# Nanobody designs against a MoaD/ThiS family protein

The target was a MoaD/ThiS family protein from *Thermanaerosceptrum fracticalcis*.

Target sequence: MGEVREVEVLIEFFPPYRESSGLNVKRVMIDGNATTIEDLLQVLLTDVQSLHKHILLQYPWQQQILIIKNNSPVKEGEIIKDKDHLFFLPPLIGG

Starting nanobody, numbered sequentially along the chain: QVQLVESGGGLVQPGRSLRLSCAASGYTIRHLIMAWYRQAPGKQRELVASIDIKGNANYADSVKGRFTISRDNGKNTVYLQMNSLKPEDTAVYYCNVPFRNYWGQGTQVTVSS

Computed backbone of the complex, before any changes:
Amino acid sequence: MGEVREVEVLIEFFPPYRESSGLNVKRVMIDGNATTIEDLLQVLLTDVQSLHKHILLQYPWQQQILIIKNNSPVKEGEIIKDKDHLFFLPPLIGG
Amino acid sequence: QVQLVESGGGLVQPGRSLRLSCAASGYTIRHLIMAWYRQAPGKQRELVASIDIKGNANYADSVKGRFTISRDNGKNTVYLQMNSLKPEDTAVYYCNVPFRNYWGQGTQVTVSS
């Protein structure tokens, strides 16, 4: 009853991440205590190393990938919750 | 709050070796990808090496075969063994958790004859 539950996040990949990963979608499980987008990226890049081609291990990640949650770009340090659905898209130029 | 402290830099002659350490406090690193970066004067900070939780390492082309990244989770520490040092390796070296925007003082490595 008081056990920490894992957070399950659904990631939907758009080109070019769909082609480079070989996945349309990926379910990622992370520890449920106060999990950020950076923590999610850590787990994802450990699980799917082919994504290193498009998500370089450099700051700031926002210049390399656009991540959408609830029709809005995810911000640095944003908390990711159970059953969040994230969309991975190429960065926009000019918005 | 995560604190990462780099050490082990110095002035050495070309061809010599140095071992850098990165001690973490306030946070365990055993479940994180860890990386070493360097910044030479007037240049952008660049990734040198990374190591994931499974021990898989990746290196910049300029250091492959000469540098080795390793981790000791029991000591909450990451290392960079730098062999066959060259003048172009001169830089301030930083360790970090990728995607995080905090940087310590780093440790200066100077390779000069």

Nothing was measured in the lab, so every structure and outcome here is a computed prediction.

## I53S and F99L

The design combining I53S in CDR2 with F99L in CDR3 was predicted to bind better than the start and became the incumbent. Ile53 had packed against target Thr46, which serine only grazed. Leu99 kept the phenylalanine's hydrophobic contacts with target Leu41, Leu57 and Trp61 but lost Leu45 and Ile55, and binder Asn101 stopped packing against target Tyr59. These losses did not explain the gain, and neither change could be credited alone.

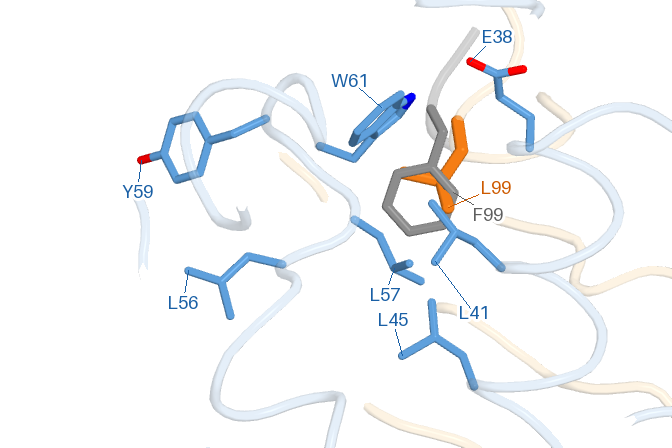
F99L near target Leu41, Leu57 and Trp61, with the old side chain gray, the new one orange and target residues blue. These views use one predicted model apiece and draw its polar contacts as dashes; a bond that most other predictions lack is treated as absent in the text.

## R100S

R100S in CDR3 was predicted to bind far more weakly than the incumbent. Arg100 had formed a salt bridge with target Asp39, and the serine design had no reliable pose. A short, neutral side chain probably could not replace that charge pairing.

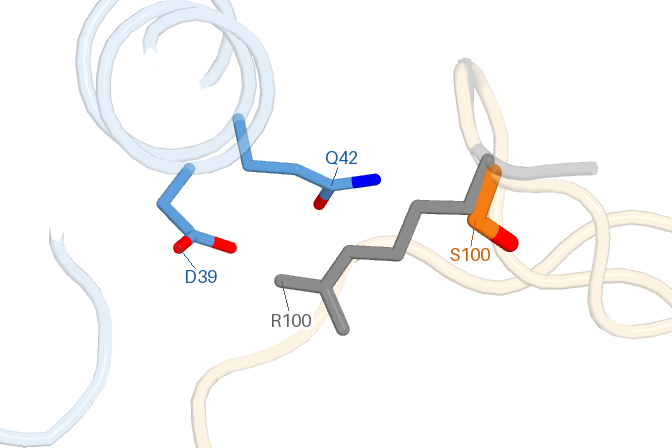
R100S laid onto the incumbent's pose, with target Asp39 and Gln42.

## L99Q

L99Q underperformed by a wide margin in silico. Leu99 had rested against target Leu41, Leu57 and Trp61, where a polar amide would likely be costly to bury. The glutamine design could not be placed with confidence.

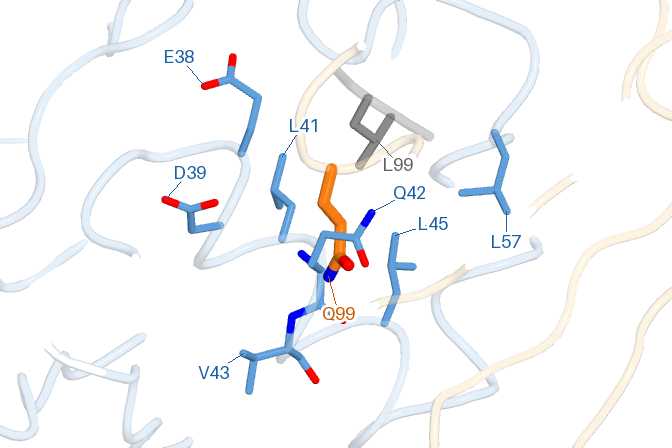
L99Q overlaid on the incumbent's pose, near target Leu41, Leu45 and Leu57.

## R100Y

R100Y was computed to be highly unfavorable. No dependable binding mode emerged. Tyrosine is large and can hydrogen bond, but like serine it lacks a positive charge for target Asp39, suggesting that bulk was no substitute for the salt bridge.

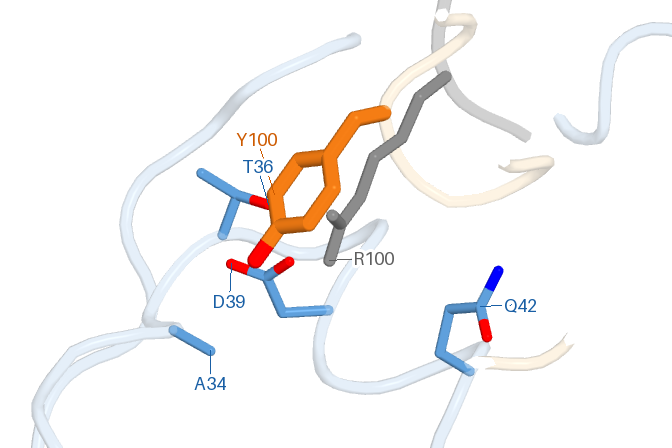
R100Y laid onto the incumbent's pose, with target Thr36 and Asp39.

## L99V

L99V was expected to reduce affinity sharply, and its pose was uncertain. Valine is hydrophobic, but it is shorter than leucine and branches next to the backbone, so it may not have reached target Leu41, Leu57 and Trp61.

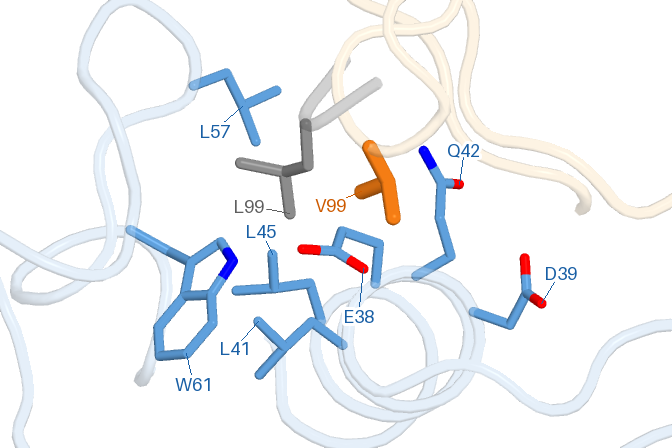
L99V superimposed on the incumbent's pose, among target Leu41, Leu57 and Trp61.

## D52L

With D52L in CDR2, the nanobody was predicted to bind much worse. Asp52 had packed against target Thr46 and hydrogen bonded to Gln49. Leucine's side chain cannot make that bond, which may be why no credible pose was found.

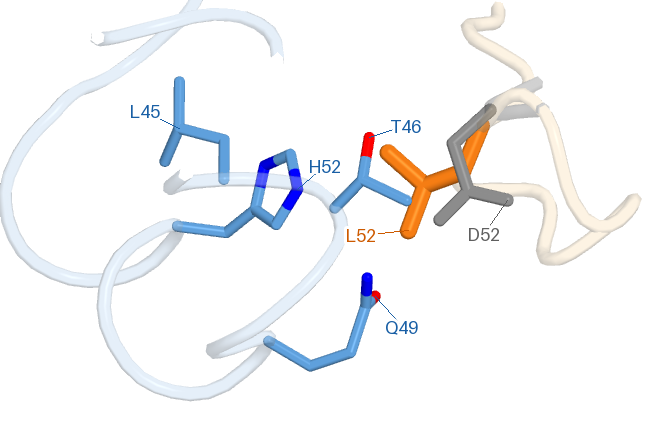
D52L laid onto the incumbent's pose, beside target Thr46 and Gln49.

## K54H

K54H, also in CDR2, strongly underperformed in silico. Lys54 had lain against target Thr46 and formed a salt bridge with Asp47. Histidine, shorter and mostly neutral, was probably a poor partner for that acid, and the design's placement was unreliable.

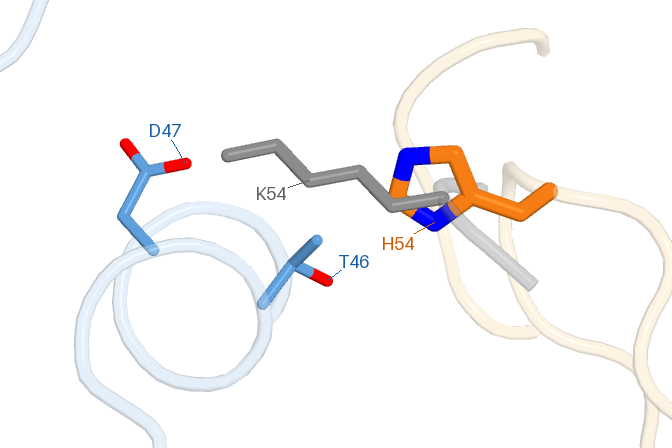
K54H with target Thr46 and Asp47.

## P98A

P98A in CDR3 was predicted to bind more tightly and was carried forward. Like proline, alanine made a backbone hydrogen bond to target Gln42 and packed against Leu57. The unchanged contacts offered no explanation, though removing the rigid ring may have let the loop settle more easily.

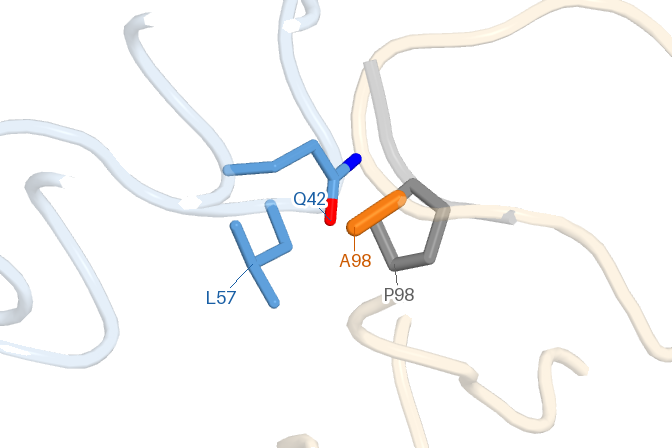
P98A between target Gln42 and Leu57.

## L32S

L32S in CDR1 was computed to be very unfavorable against the incumbent, which now carried Ser53, Ala98 and Leu99. Leu32 had packed against target Gln42, and the serine design lacked a trustworthy pose. This background may have depended on the larger side chain's packing.

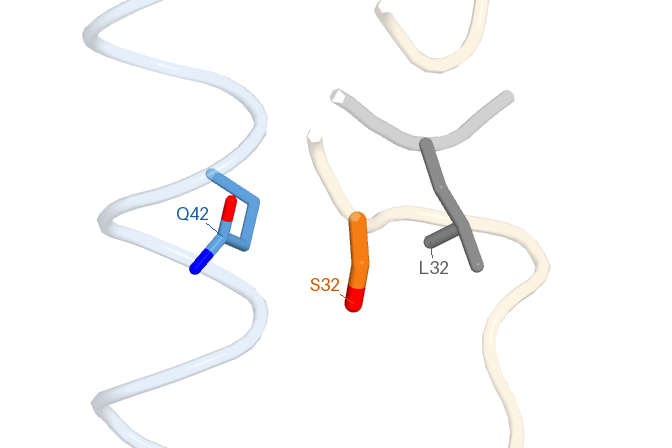
L32S beside target Gln42.

## I33L and N58V

Pairing I33L in CDR1 with N58V in CDR2 was predicted to weaken binding. Ile33 had packed against target Gln42 and Leu45, with a backbone hydrogen bond to Gln42. In a shifted pose, Leu33 touched Glu38 and Gln42 and lost that bond. Asn58 had only brushed target Gln49 and His52, whereas Val58 packed against Gln42.

Binder Leu99 gained packing on target Glu38 and Trp61, but binder Leu32, Tyr37 and Leu47 lost contacts with target Gln42, Leu57 and Gln58, respectively. The two changes' effects could not be separated.

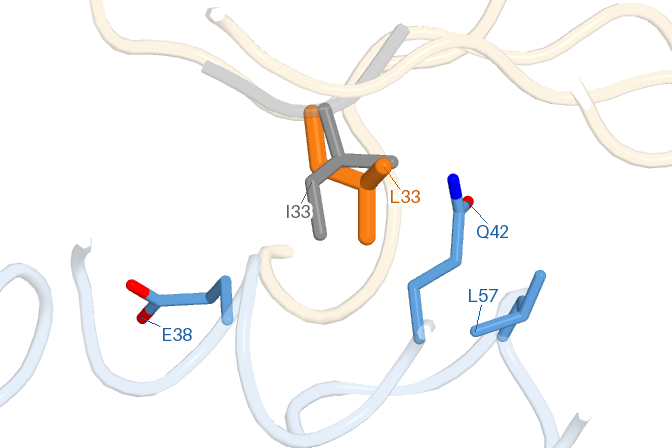
I33L near target Glu38, Gln42 and Leu57, with the old binder laid onto the new pose.

## N56T and L99Q

N56T in CDR2 together with L99Q was expected to reduce affinity greatly. Asn56 had packed against target Gln49, and Leu99 against Leu41 and Leu57, but the new design had no convincing pose. L99Q had already fared poorly alone, so little could be inferred about threonine.

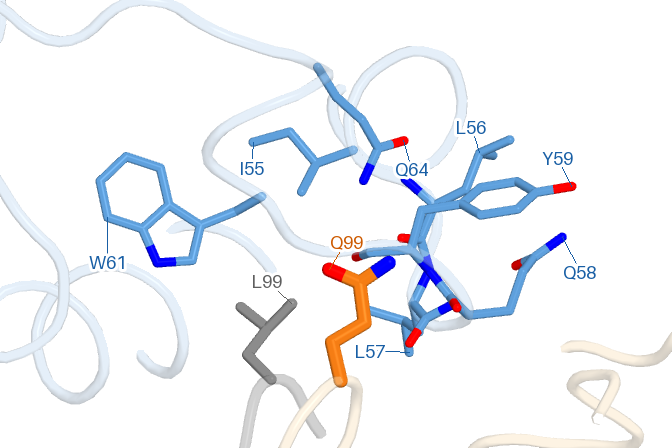
L99Q overlaid on the incumbent's pose, near target Ile55, Leu57 and Trp61.

## I33E

I33E was predicted to bind far worse, and its position on the target was unresolved. Ile33 had packed against target Gln42 and Leu45. Glutamate would put a charge beside that leucine, probably at a high cost in lost hydration.

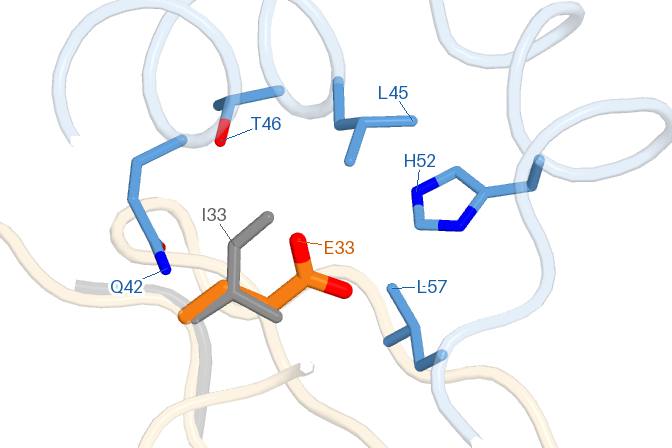
I33E laid onto the incumbent's pose, with target Gln42, Leu45 and Leu57.

## S53L

S53L outperformed the incumbent in silico and replaced it. Where serine had hardly reached target Thr46, leucine packed against Gln42, Val43 and Thr46 and made a backbone hydrogen bond to Thr46. Its shape seemed to cover this helix face better than serine or the original isoleucine.

Binder Tyr27 and Asn58 gained hydrogen bonds to target Asp39 and Gln49, respectively, and binder Leu99 reached target Ile55. Framework Leu47 lost its packing against target Leu57 and Gln58.

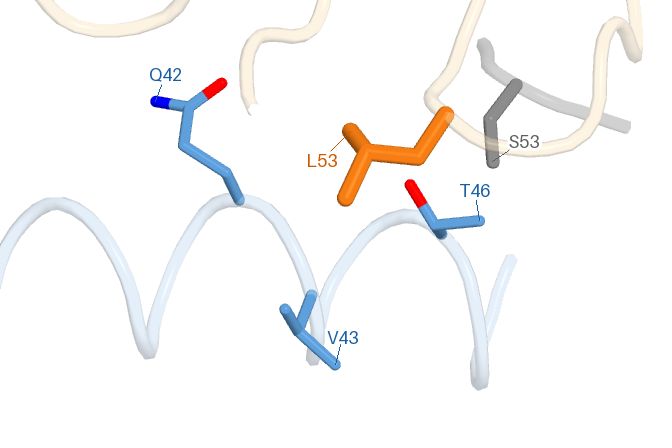
S53L with target Gln42, Val43 and Thr46.

## L53F and L99M

The combination of L53F and L99M was computed to be strongly unfavorable and gave no reliable pose. Leu53 had covered target Gln42, Val43 and Thr46. Leu99 had packed against target Leu41, Ile55, Leu57 and Trp61, with backbone hydrogen bonds to the last two. Both replacements were hydrophobic, so shape probably mattered, but the bulky ring, the flexible methionine or both could have been responsible.

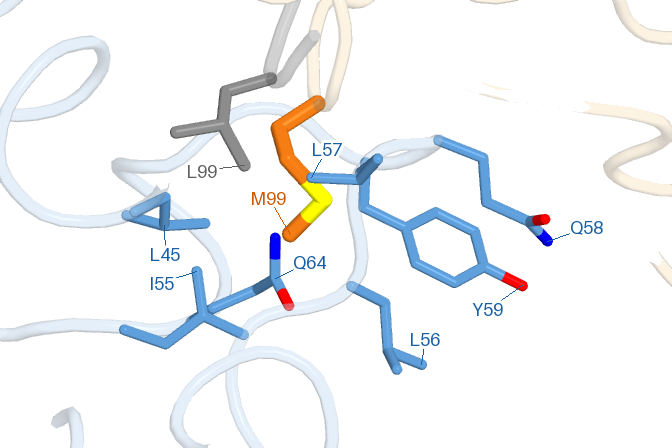
L99M superimposed on the incumbent's pose, near target Leu45, Ile55 and Leu57.

## L32S with Leu53 present

L32S, made on the Leu53 incumbent, was expected to enhance affinity and was kept. Serine packed against target Gln42 as leucine had, and binder Ile33 gained contact with target Leu57. Binder Tyr27 and Tyr37 lost their hydrogen bonds to target Asp39 and the Leu57 backbone, and binder Leu99 left target Ile55.

Only position 53 distinguished this background from the earlier L32S attempt. Leu53 also touched target Gln42 and may have made a large residue at 32 unnecessary.

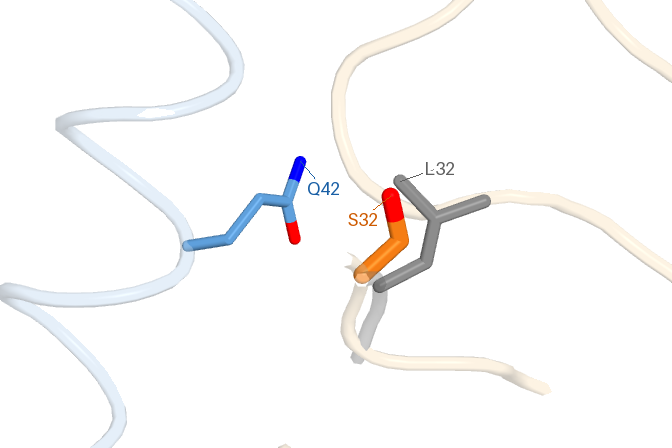
L32S next to target Gln42.

## I33L

I33L alone was predicted to bind much more weakly. Leucine preserved the backbone hydrogen bond to target Gln42 and the packing against Gln42 and Leu45, but lost Leu57, while binder Leu99 regained target Ile55. Isoleucine's branching may have fitted better, although such modest differences did not fully explain the drop.

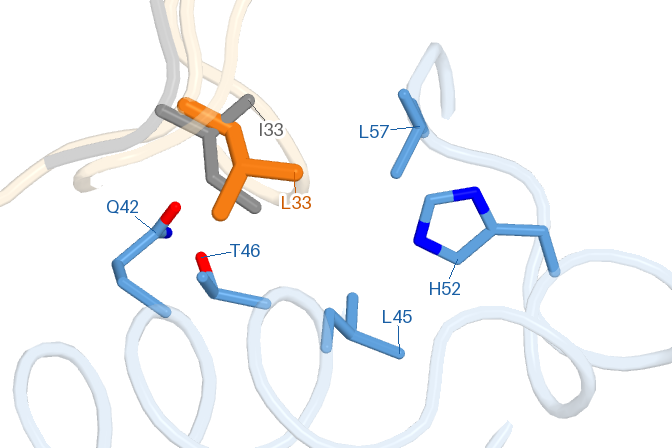
I33L among target Gln42, Leu45 and Leu57.

## The resulting design

The best design differed from the start by L32S, I53L, P98A and F99L. It was predicted to bind far better, with a confidently modelled interface.

Final sequence: QVQLVESGGGLVQPGRSLRLSCAASGYTIRHSIMAWYRQAPGKQRELVASIDLKGNANYADSVKGRFTISRDNGKNTVYLQMNSLKPEDTAVYYCNVALRNYWGQGTQVTVSS

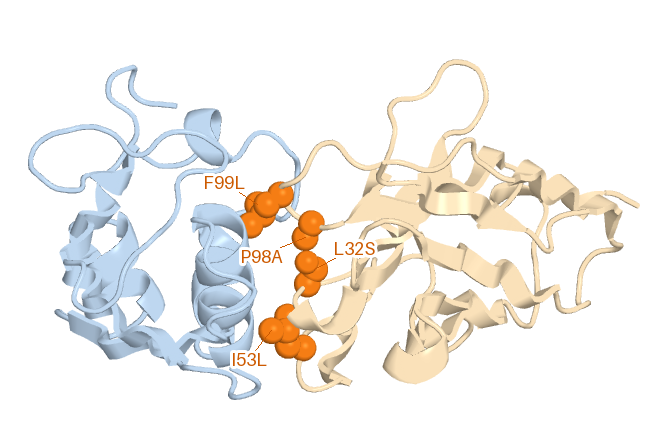
The final complex, with the target pale blue, the binder pale orange and side chains that differ from the start as orange spheres.

## What this target wants from a binder

The predictions favored hydrophobic side chains of particular shapes: binder Leu99 against target Leu41 and Leu57, Ile33 against Gln42, Leu45 and Leu57, and Leu53 against Gln42, Val43 and Thr46. Alanine was preferred to proline at binder position 98, keeping the backbone bond to target Gln42. Serine at binder position 32 helped with Leu53 but hurt with Ser53.

They also favored retaining three polar pairings: binder Arg100 with target Asp39, binder Lys54 with target Asp47, and binder Asp52 with target Gln49. Every replacement tried at these binder positions was strongly disfavored.

The predictions also argued against glutamine or valine at binder position 99, glutamate or leucine at 33, and the combination of Phe53 with Met99.